The target is a BFN domain-containing protein from Chlamydiota, and the sequence used here may be a single domain of it. Its binding site is made of strands, the loops around them and a short stretch of helix.

Target sequence: MQSELIQLNFDKIMQTRSYTVVILGTAEKRFAVYTDPQIGKTLQMFLTEAERLRPLTHDLIDKIFNGLDISVKQVVINDVQDTIYFARLFLEQNIGEMKHILEIDARPSDCLTLALMNNAPVYCTKEVLEKTIAVEE

Starting minibinder, 91 residues: QRREREKERILDRFDDAFDELVGLVINEDGRPLSEEERDQKIDELAERVVPNPSERFRRLIRENLTDLLKGKADPLKTFKNLREEIEEFLQ

Predicted complex (target, then binder):
């Protein structure tokens, strides 16, 4: 059975000394993904288009993708167990005239960073959205 | 007033201790805390927030943090709820 996909927007990023909160959602429901401060700094830089002196890890990954003609197509947050989210990164590689689709299990934080860097859409399944704990505000 | 100042200092210590605890939980990706480690973190937080805490205060902390430490509760909701309960406890 194919699950219905719901496109998510980045609402905001909040950082403390010890962790980062990424607020995602739709106009009707927003929820929080928690990650470490380093990923949060990276997300904030890309969201605000801040200039960087040296490439970050995700910049390196992006350069490898470009070198191999790989594009980031989309991210799907496809599961949540208690408060831990799971995501899949969808990539497309062109080899000659053939297209290969790669689906990679990865942490939501890394997937979100790559999606933001590449202006790729982020989705969740309807089931995931129903399981999320709504953020009030 | 001196009493209001003490309440503010207690809540500041809670805010700091809670922040560090959440960082521990999310940074221990794939390595859940044992029951013993959770108990230790609960006791450490209680003692950091209120030196020599009463058993009633320790129970308040335990009741509110157990699910968070198991990865079963949302950090933002836990923070809001527990902070309000601590404020009420201090009245």
């Amino acid at each position: 059975m194919q699950s219905e996909l719901i496109q998510l927007n980045f609402d905001k990023i909040m950082q403390t000394r010890s962790y980062t909160v990424v607020i995602l959602g739709t106009a009707e429901k927003r929820f929080a993904v928690y990650t470490d401060p380093q990923i949060g700094k990276t997300l904030q830089m890309f969201l605000t288009e801040a200039e960087r002196l040296r490439p970050l890890t995700h910049d390196l990954i992006d350069k490898i993708f470009n070198g191999l003609d790989i594009s980031v197509k989309q991210v799907v947050i496809n599961d949540v167990q208690d408060t831990i989210y799971f995501a899949r990164l969808f990539l497309e590689q062109n080899i000659g005239e053939m297209k290969h689709i790669l689906e990679i299990d990865a942490r939501p934080s890394d997937c979100l960073t790559l999606a933001l860097m590449n202006n790729a859409p982020v989705y969740c399944t309807k089931e995931v959205l129903e399981k999320t704990i709504a953020v009030e505000e | 007033q001196r009493r209001e100042r003490e309440k503010e200092r207690i809540l500041d210590r809670f805010d700091d201790a809670f922040d560090e605890l959440v960082g521990l939980v999310i940074n221990e990706d794939g390595r859940p805390l044992s029951e013993e480690e959770r108990d230790q973190k609960i006791d450490e937080l209680a003692e950091r927030v209120v030196p020599n805490p009463s058993e009633r205060f320790r129970r308040l902390i335990r009741e509110n943090l157990t699910d968070l430490l198991k990865g079963k509760a949302d950090p933002l909701k836990t923070f809001k709820n527990l902070r309000e309960e601590i404020e009420e406890f201090l009245q």

All structures and binding outcomes described here come from prediction, and none has been measured.

At the start, the binder's first helix lies against target residues T16 to Y19 and reaches Y34 and T35. A later binder loop and the fourth helix meet the target's V21, Y34, D82, T83 and I133. Each design is made from the best design so far and compared with it, and every swap is in the binder.

## Design 1: I26V and K80R

Swapping I to V at position 26 and K to R at position 80 leaves predicted affinity about the same. The shorter valine, in the first helix, still touches the target's Y34 and T35 but no longer reaches Y19. In the fourth helix, K80 only grazes the target's E136, and arginine finds no steady partner. Neither swap is kept.

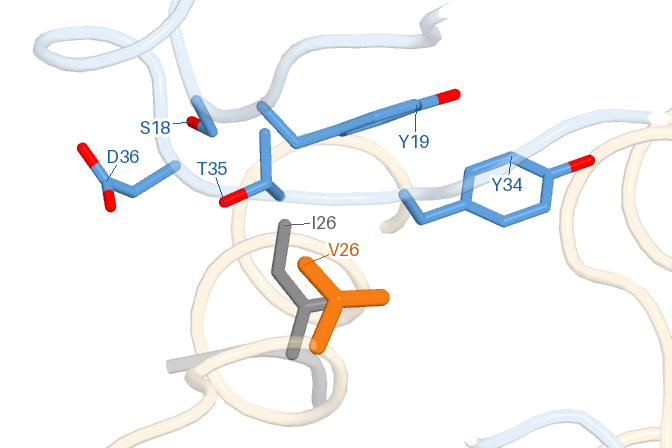
The I26V swap near target Y19, Y34 and T35, with the old side chain in gray, the new one in orange and target residues in blue. Dashes in these pictures mark polar contacts in a single prediction; only those that persist from model to model count as bonds in the text.

## Design 2: D19Q and I26N

Changing D to Q at position 19 and I to N at position 26 is predicted to be severely damaging. Binder D19 had hydrogen-bonded to the target's T16 and S18, while I26 supplied nonpolar contact. The pair cannot be placed reliably on the target, so neither swap can be blamed individually, and both are dropped.

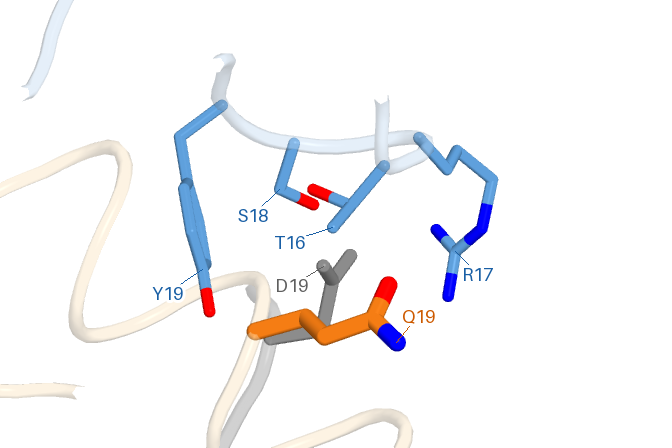
The D19Q swap beside target T16, R17, S18 and Y19.

## Design 3: I26S and N27L

With I to S at position 26 and N to L at position 27, the modelled interaction gets stronger. Serine gives up most of the isoleucine's contact, but in the adjoining loop leucine settles against the target's Y34, T35 and D36, where asparagine had no steady partner. Binder E28 also gains a backbone hydrogen bond with target Y34 and a hydrogen bond to T35. The pair appears to shift contact from the helix to the loop, and both swaps carry forward.

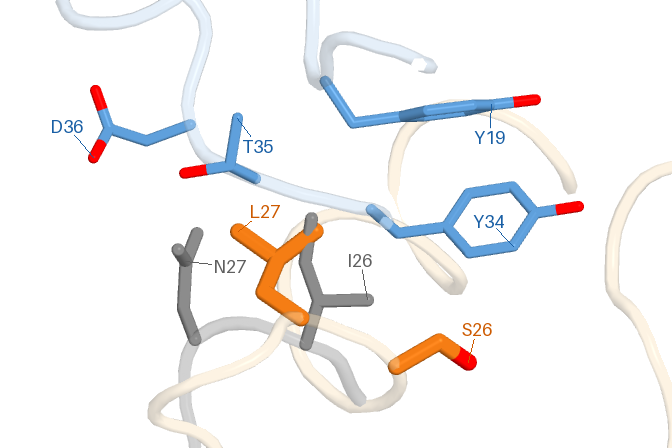
The N27L and I26S swaps near target Y19, Y34, T35 and D36, with the old binder laid onto the new pose.

## Design 4: L76D

Predicted affinity decreases sharply on swapping L to D at position 76. This fourth-helix leucine rests against the target's V21 and Y34, and its backbone hydrogen-bonds to Y34. Aspartate hardly reaches Y34, and binder D74 loses its hold on that tyrosine too. A short, charged side chain probably suits this nonpolar patch poorly, and leucine stays.

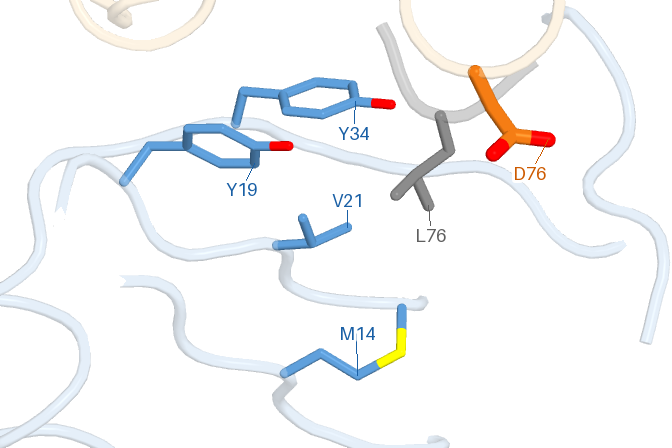
The L76D swap near target M14, Y19, V21 and Y34.

## Design 5: K72N and P75M

Together, K to N at position 72 and P to M at position 75 are predicted to weaken binding greatly. Binder K72 had formed a salt bridge with the target's D82, and P75 had leaned on target Y34. No dependable bound arrangement emerges. The lost charge or the lost rigidity of proline could be responsible, and both swaps are discarded.

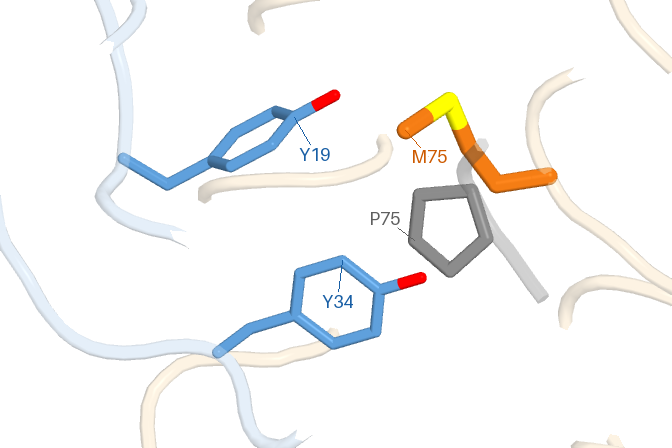
The P75M swap near target Y19 and Y34.

## Design 6: G71K

A swap of G to K at position 71 is predicted to be advantageous. This loop residue keeps its backbone hydrogen bonds to the target's T83 and now also touches I84. Lysine has a long hydrocarbon stem, so the gain plausibly comes from covering a nonpolar surface that glycine cannot reach. This becomes the best design so far.

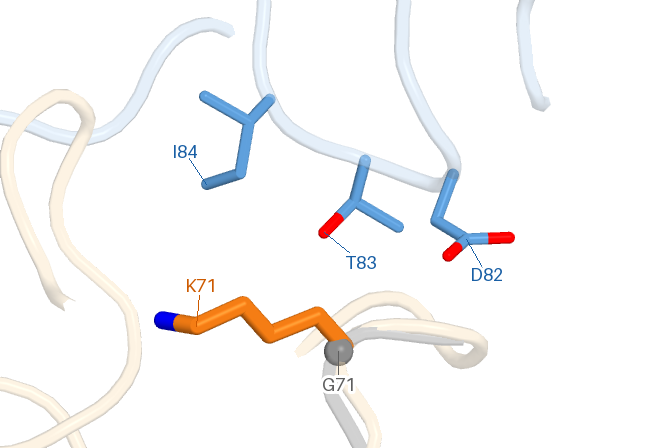
The G71K swap beside target D82, T83 and I84.

## Design 7: L27K

The modelled interaction gets weaker with L to K at position 27. Although the target's acidic D36 is nearby, lysine makes no steady contact to replace leucine's. Binder E28 loses its backbone bond to target Y34, and it takes over the salt bridge to target R107 from binder D29. Leucine, which is retained, seems to help seat the whole loop.

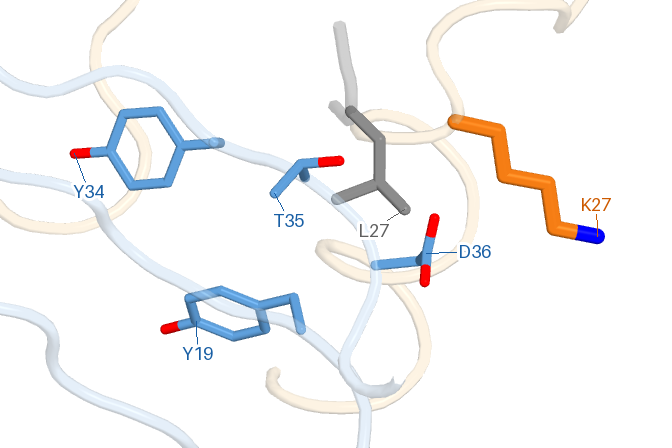
The L27K swap near target Y34, T35 and D36.

## Design 8: L27Y

Swapping L to Y at position 27 is predicted to weaken binding. Tyrosine touches the target's Y34 and T83 but leaves T35 and D36, and binder E28 again loses its backbone bond to Y34. The large ring may not fit where leucine does, and it is not adopted.

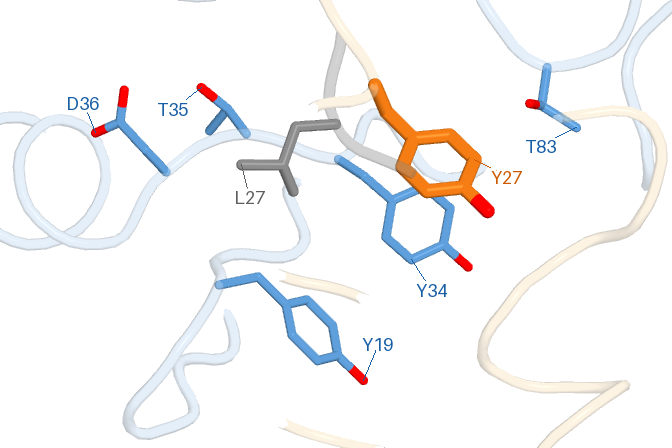
The L27Y swap near target Y34, T35, D36 and T83.

## Design 9: D74I

With D to I at position 74, predicted affinity decreases steeply. The loop aspartate had hydrogen-bonded to the target's Y34. Isoleucine touches more of the target, adding T83 and I133, but its side chain cannot form that bond. A well-placed polar group appears to matter more here than extra contact, so aspartate remains.

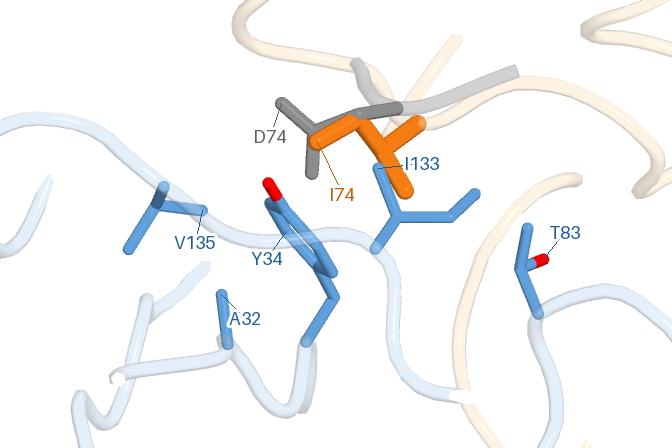
The D74I swap among target Y34, T83 and I133.

## Design 10: V22N

Changing V to N at position 22 is predicted to be damaging. Both residues touch the target's Y19 from the first helix, so the contacts alone do not explain the result. A polar amide may be a poorer partner for the aromatic ring, and valine is kept.

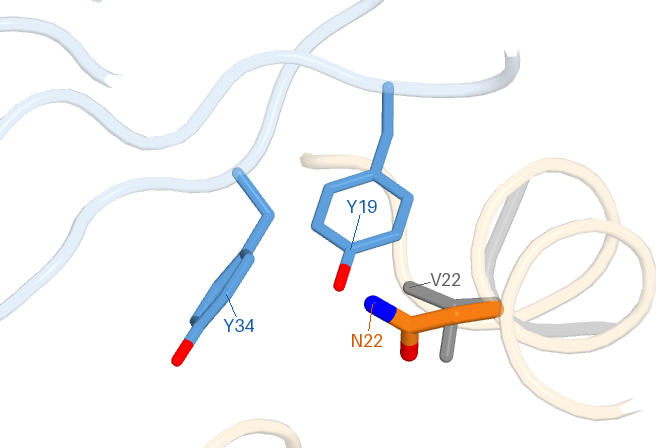
The V22N swap near target Y19 and Y34.

## Design 11: E20K and L27I

The combination of E to K at position 20 and L to I at position 27 is predicted to be tolerated, with no clear gain. Binder residue 20 only brushes the target's S18 with either charge. Isoleucine preserves leucine's contacts with target Y34, T35 and D36, consistent with a preference for a medium-sized aliphatic side chain. The best design so far is unchanged.

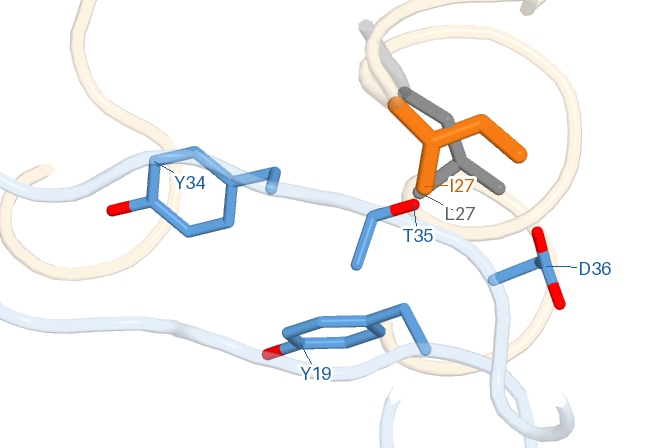
The L27I swap against target Y34, T35 and D36.

## Design 12: V22M

Predicted affinity decreases with V to M at position 22. Methionine still meets the target's Y19, but binder L27 loses contact with target D36, and binder E28 loses its backbone bond to target Y34. Since asparagine also fares worse, the position seems to need a side chain that is both compact and nonpolar. Valine stays.

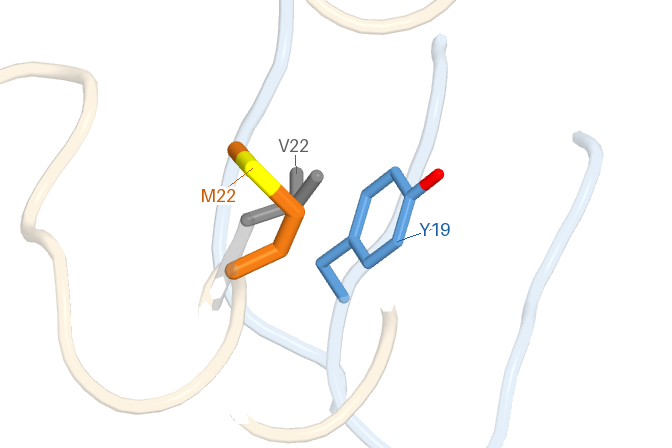
The V22M swap beside target Y19.

## Design 13: E28T

The modelled interaction gets much weaker on swapping E to T at position 28. Besides its backbone bond to the target's Y34, this loop glutamate hydrogen-bonds to T35 and S109 and lies against R107. Threonine holds no steady contact, and binder D29 loses its salt bridge to R107. Threonine probably lacks the reach and charge to anchor the loop, and it is rejected.

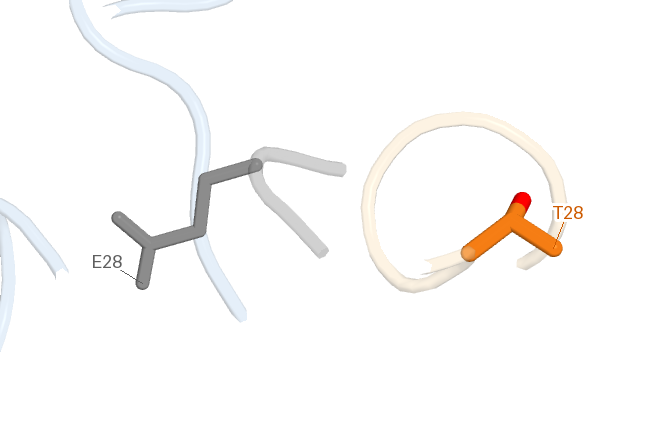
The E28T swap, with the old binder laid onto the new pose and no target residue close enough to draw.

## Design 14: G30A

Swapping G to A at position 30 is predicted to strengthen binding. Neither residue makes steady contact with the target, so contacts offer no explanation. Alanine allows fewer backbone conformations and may steady the loop that carries binder residues 27 to 29. The swap carries forward.

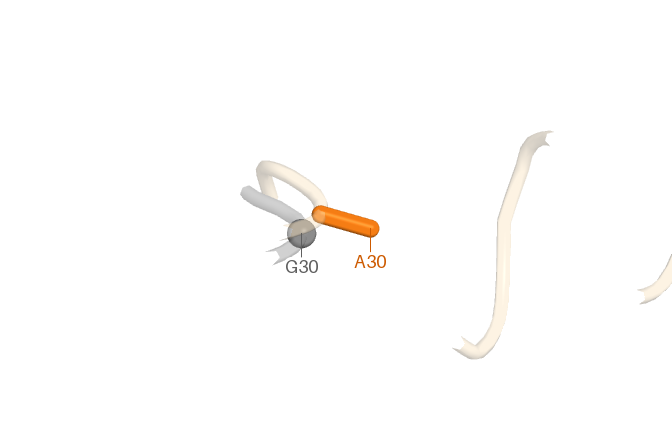
The G30A swap, with no target residue close enough to draw.

## Design 15: E28P

A swap of E to P at position 28 is predicted to be damaging. Proline touches the target's I84 but loses glutamate's hydrogen bonds to Y34, T35 and S109. It has neither a backbone NH nor a polar side chain, which likely accounts for the loss. It is not kept.

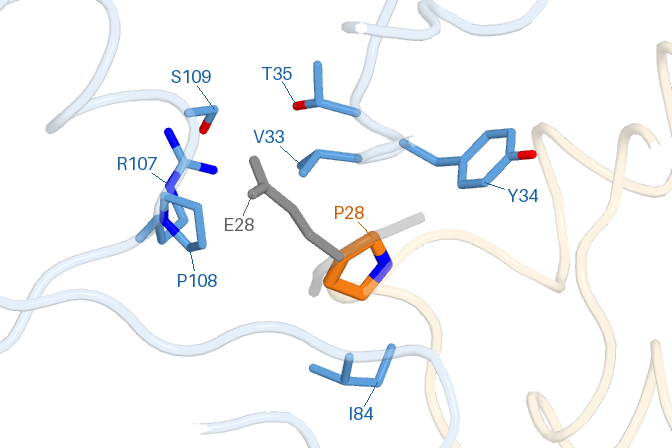
The E28P swap near target Y34, T35, I84, R107 and S109.

## Design 16: E28Y

With E to Y at position 28, predicted affinity decreases substantially. The ring lies against the target's I84, R107 and P108, yet restores none of glutamate's hydrogen bonds. Threonine, proline and tyrosine all forfeit those bonds, suggesting that they are what makes this position valuable. Glutamate remains.

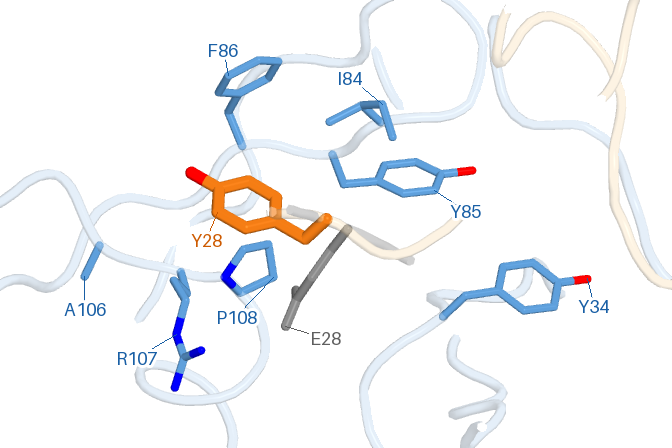
The E28Y swap near target I84, R107 and P108.

## Design 17: L76M

Changing L to M at position 76 is predicted to be tolerated, leaving binding essentially level. Methionine keeps the contacts with the target's V21 and Y34 and extends to M14 and V135. Unlike aspartate, it preserves the nonpolar character of the position, but its extra reach brings no evident benefit, and leucine is retained.

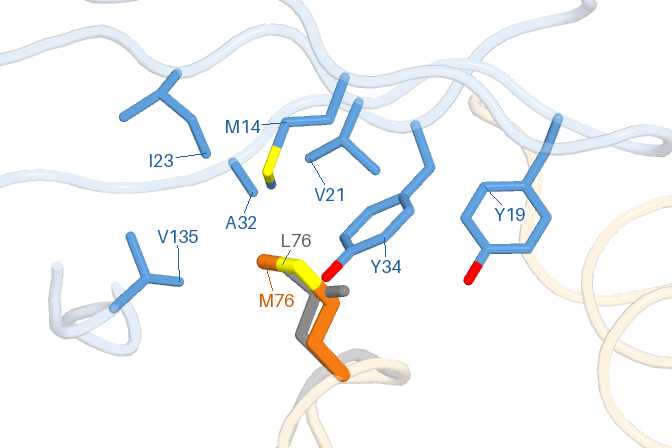
The L76M swap among target M14, V21, Y34 and V135.

## The resulting binder

The best design overall is design 14, which carries I26S, N27L, G30A and G71K. Its predicted binding is far stronger than that of the starting design, and its interface is modelled with confidence.

Final sequence: QRREREKERILDRFDDAFDELVGLVSLEDARPLSEEERDQKIDELAERVVPNPSERFRRLIRENLTDLLKKKADPLKTFKNLREEIEEFLQ

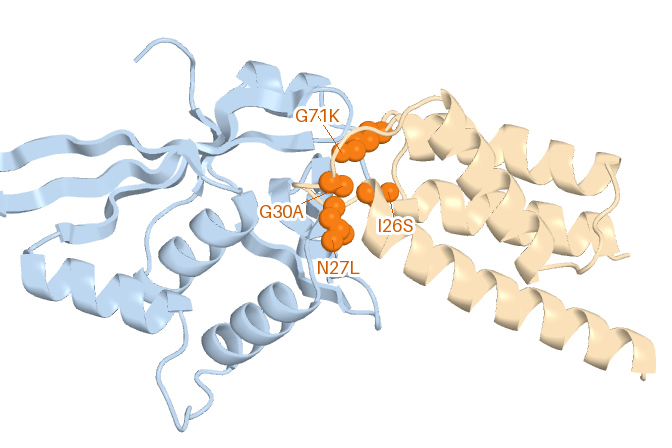
The final complex, with the target in pale blue, the binder in pale orange and side chains that differ from the start as orange spheres.

## What this target wants

The predictions favor a binder that surrounds the target's Y34 with both nonpolar contacts and hydrogen bonds. On the binder, that means a medium-sized aliphatic residue at 27, leucine or methionine at 76, aspartate at 74, and glutamate at 28 reaching on to target T35 and S109. They also favor valine at 22 against target Y19, lysine at 71 against target I84, and alanine over glycine at 30.

Binder D19, K72 and P75 are worth preserving, although they were changed only in paired swaps. In the final model, salt bridges link binder D16 and E20 to target R17, D29 to target R107, and K72 to target D82.

The predictions disfavor an acidic residue at 76, lysine or a bulky ring at 27, and a polar or longer side chain at 22. Trading the hydrogen bonds at 28 or 74 for nonpolar contact is also expected to weaken binding.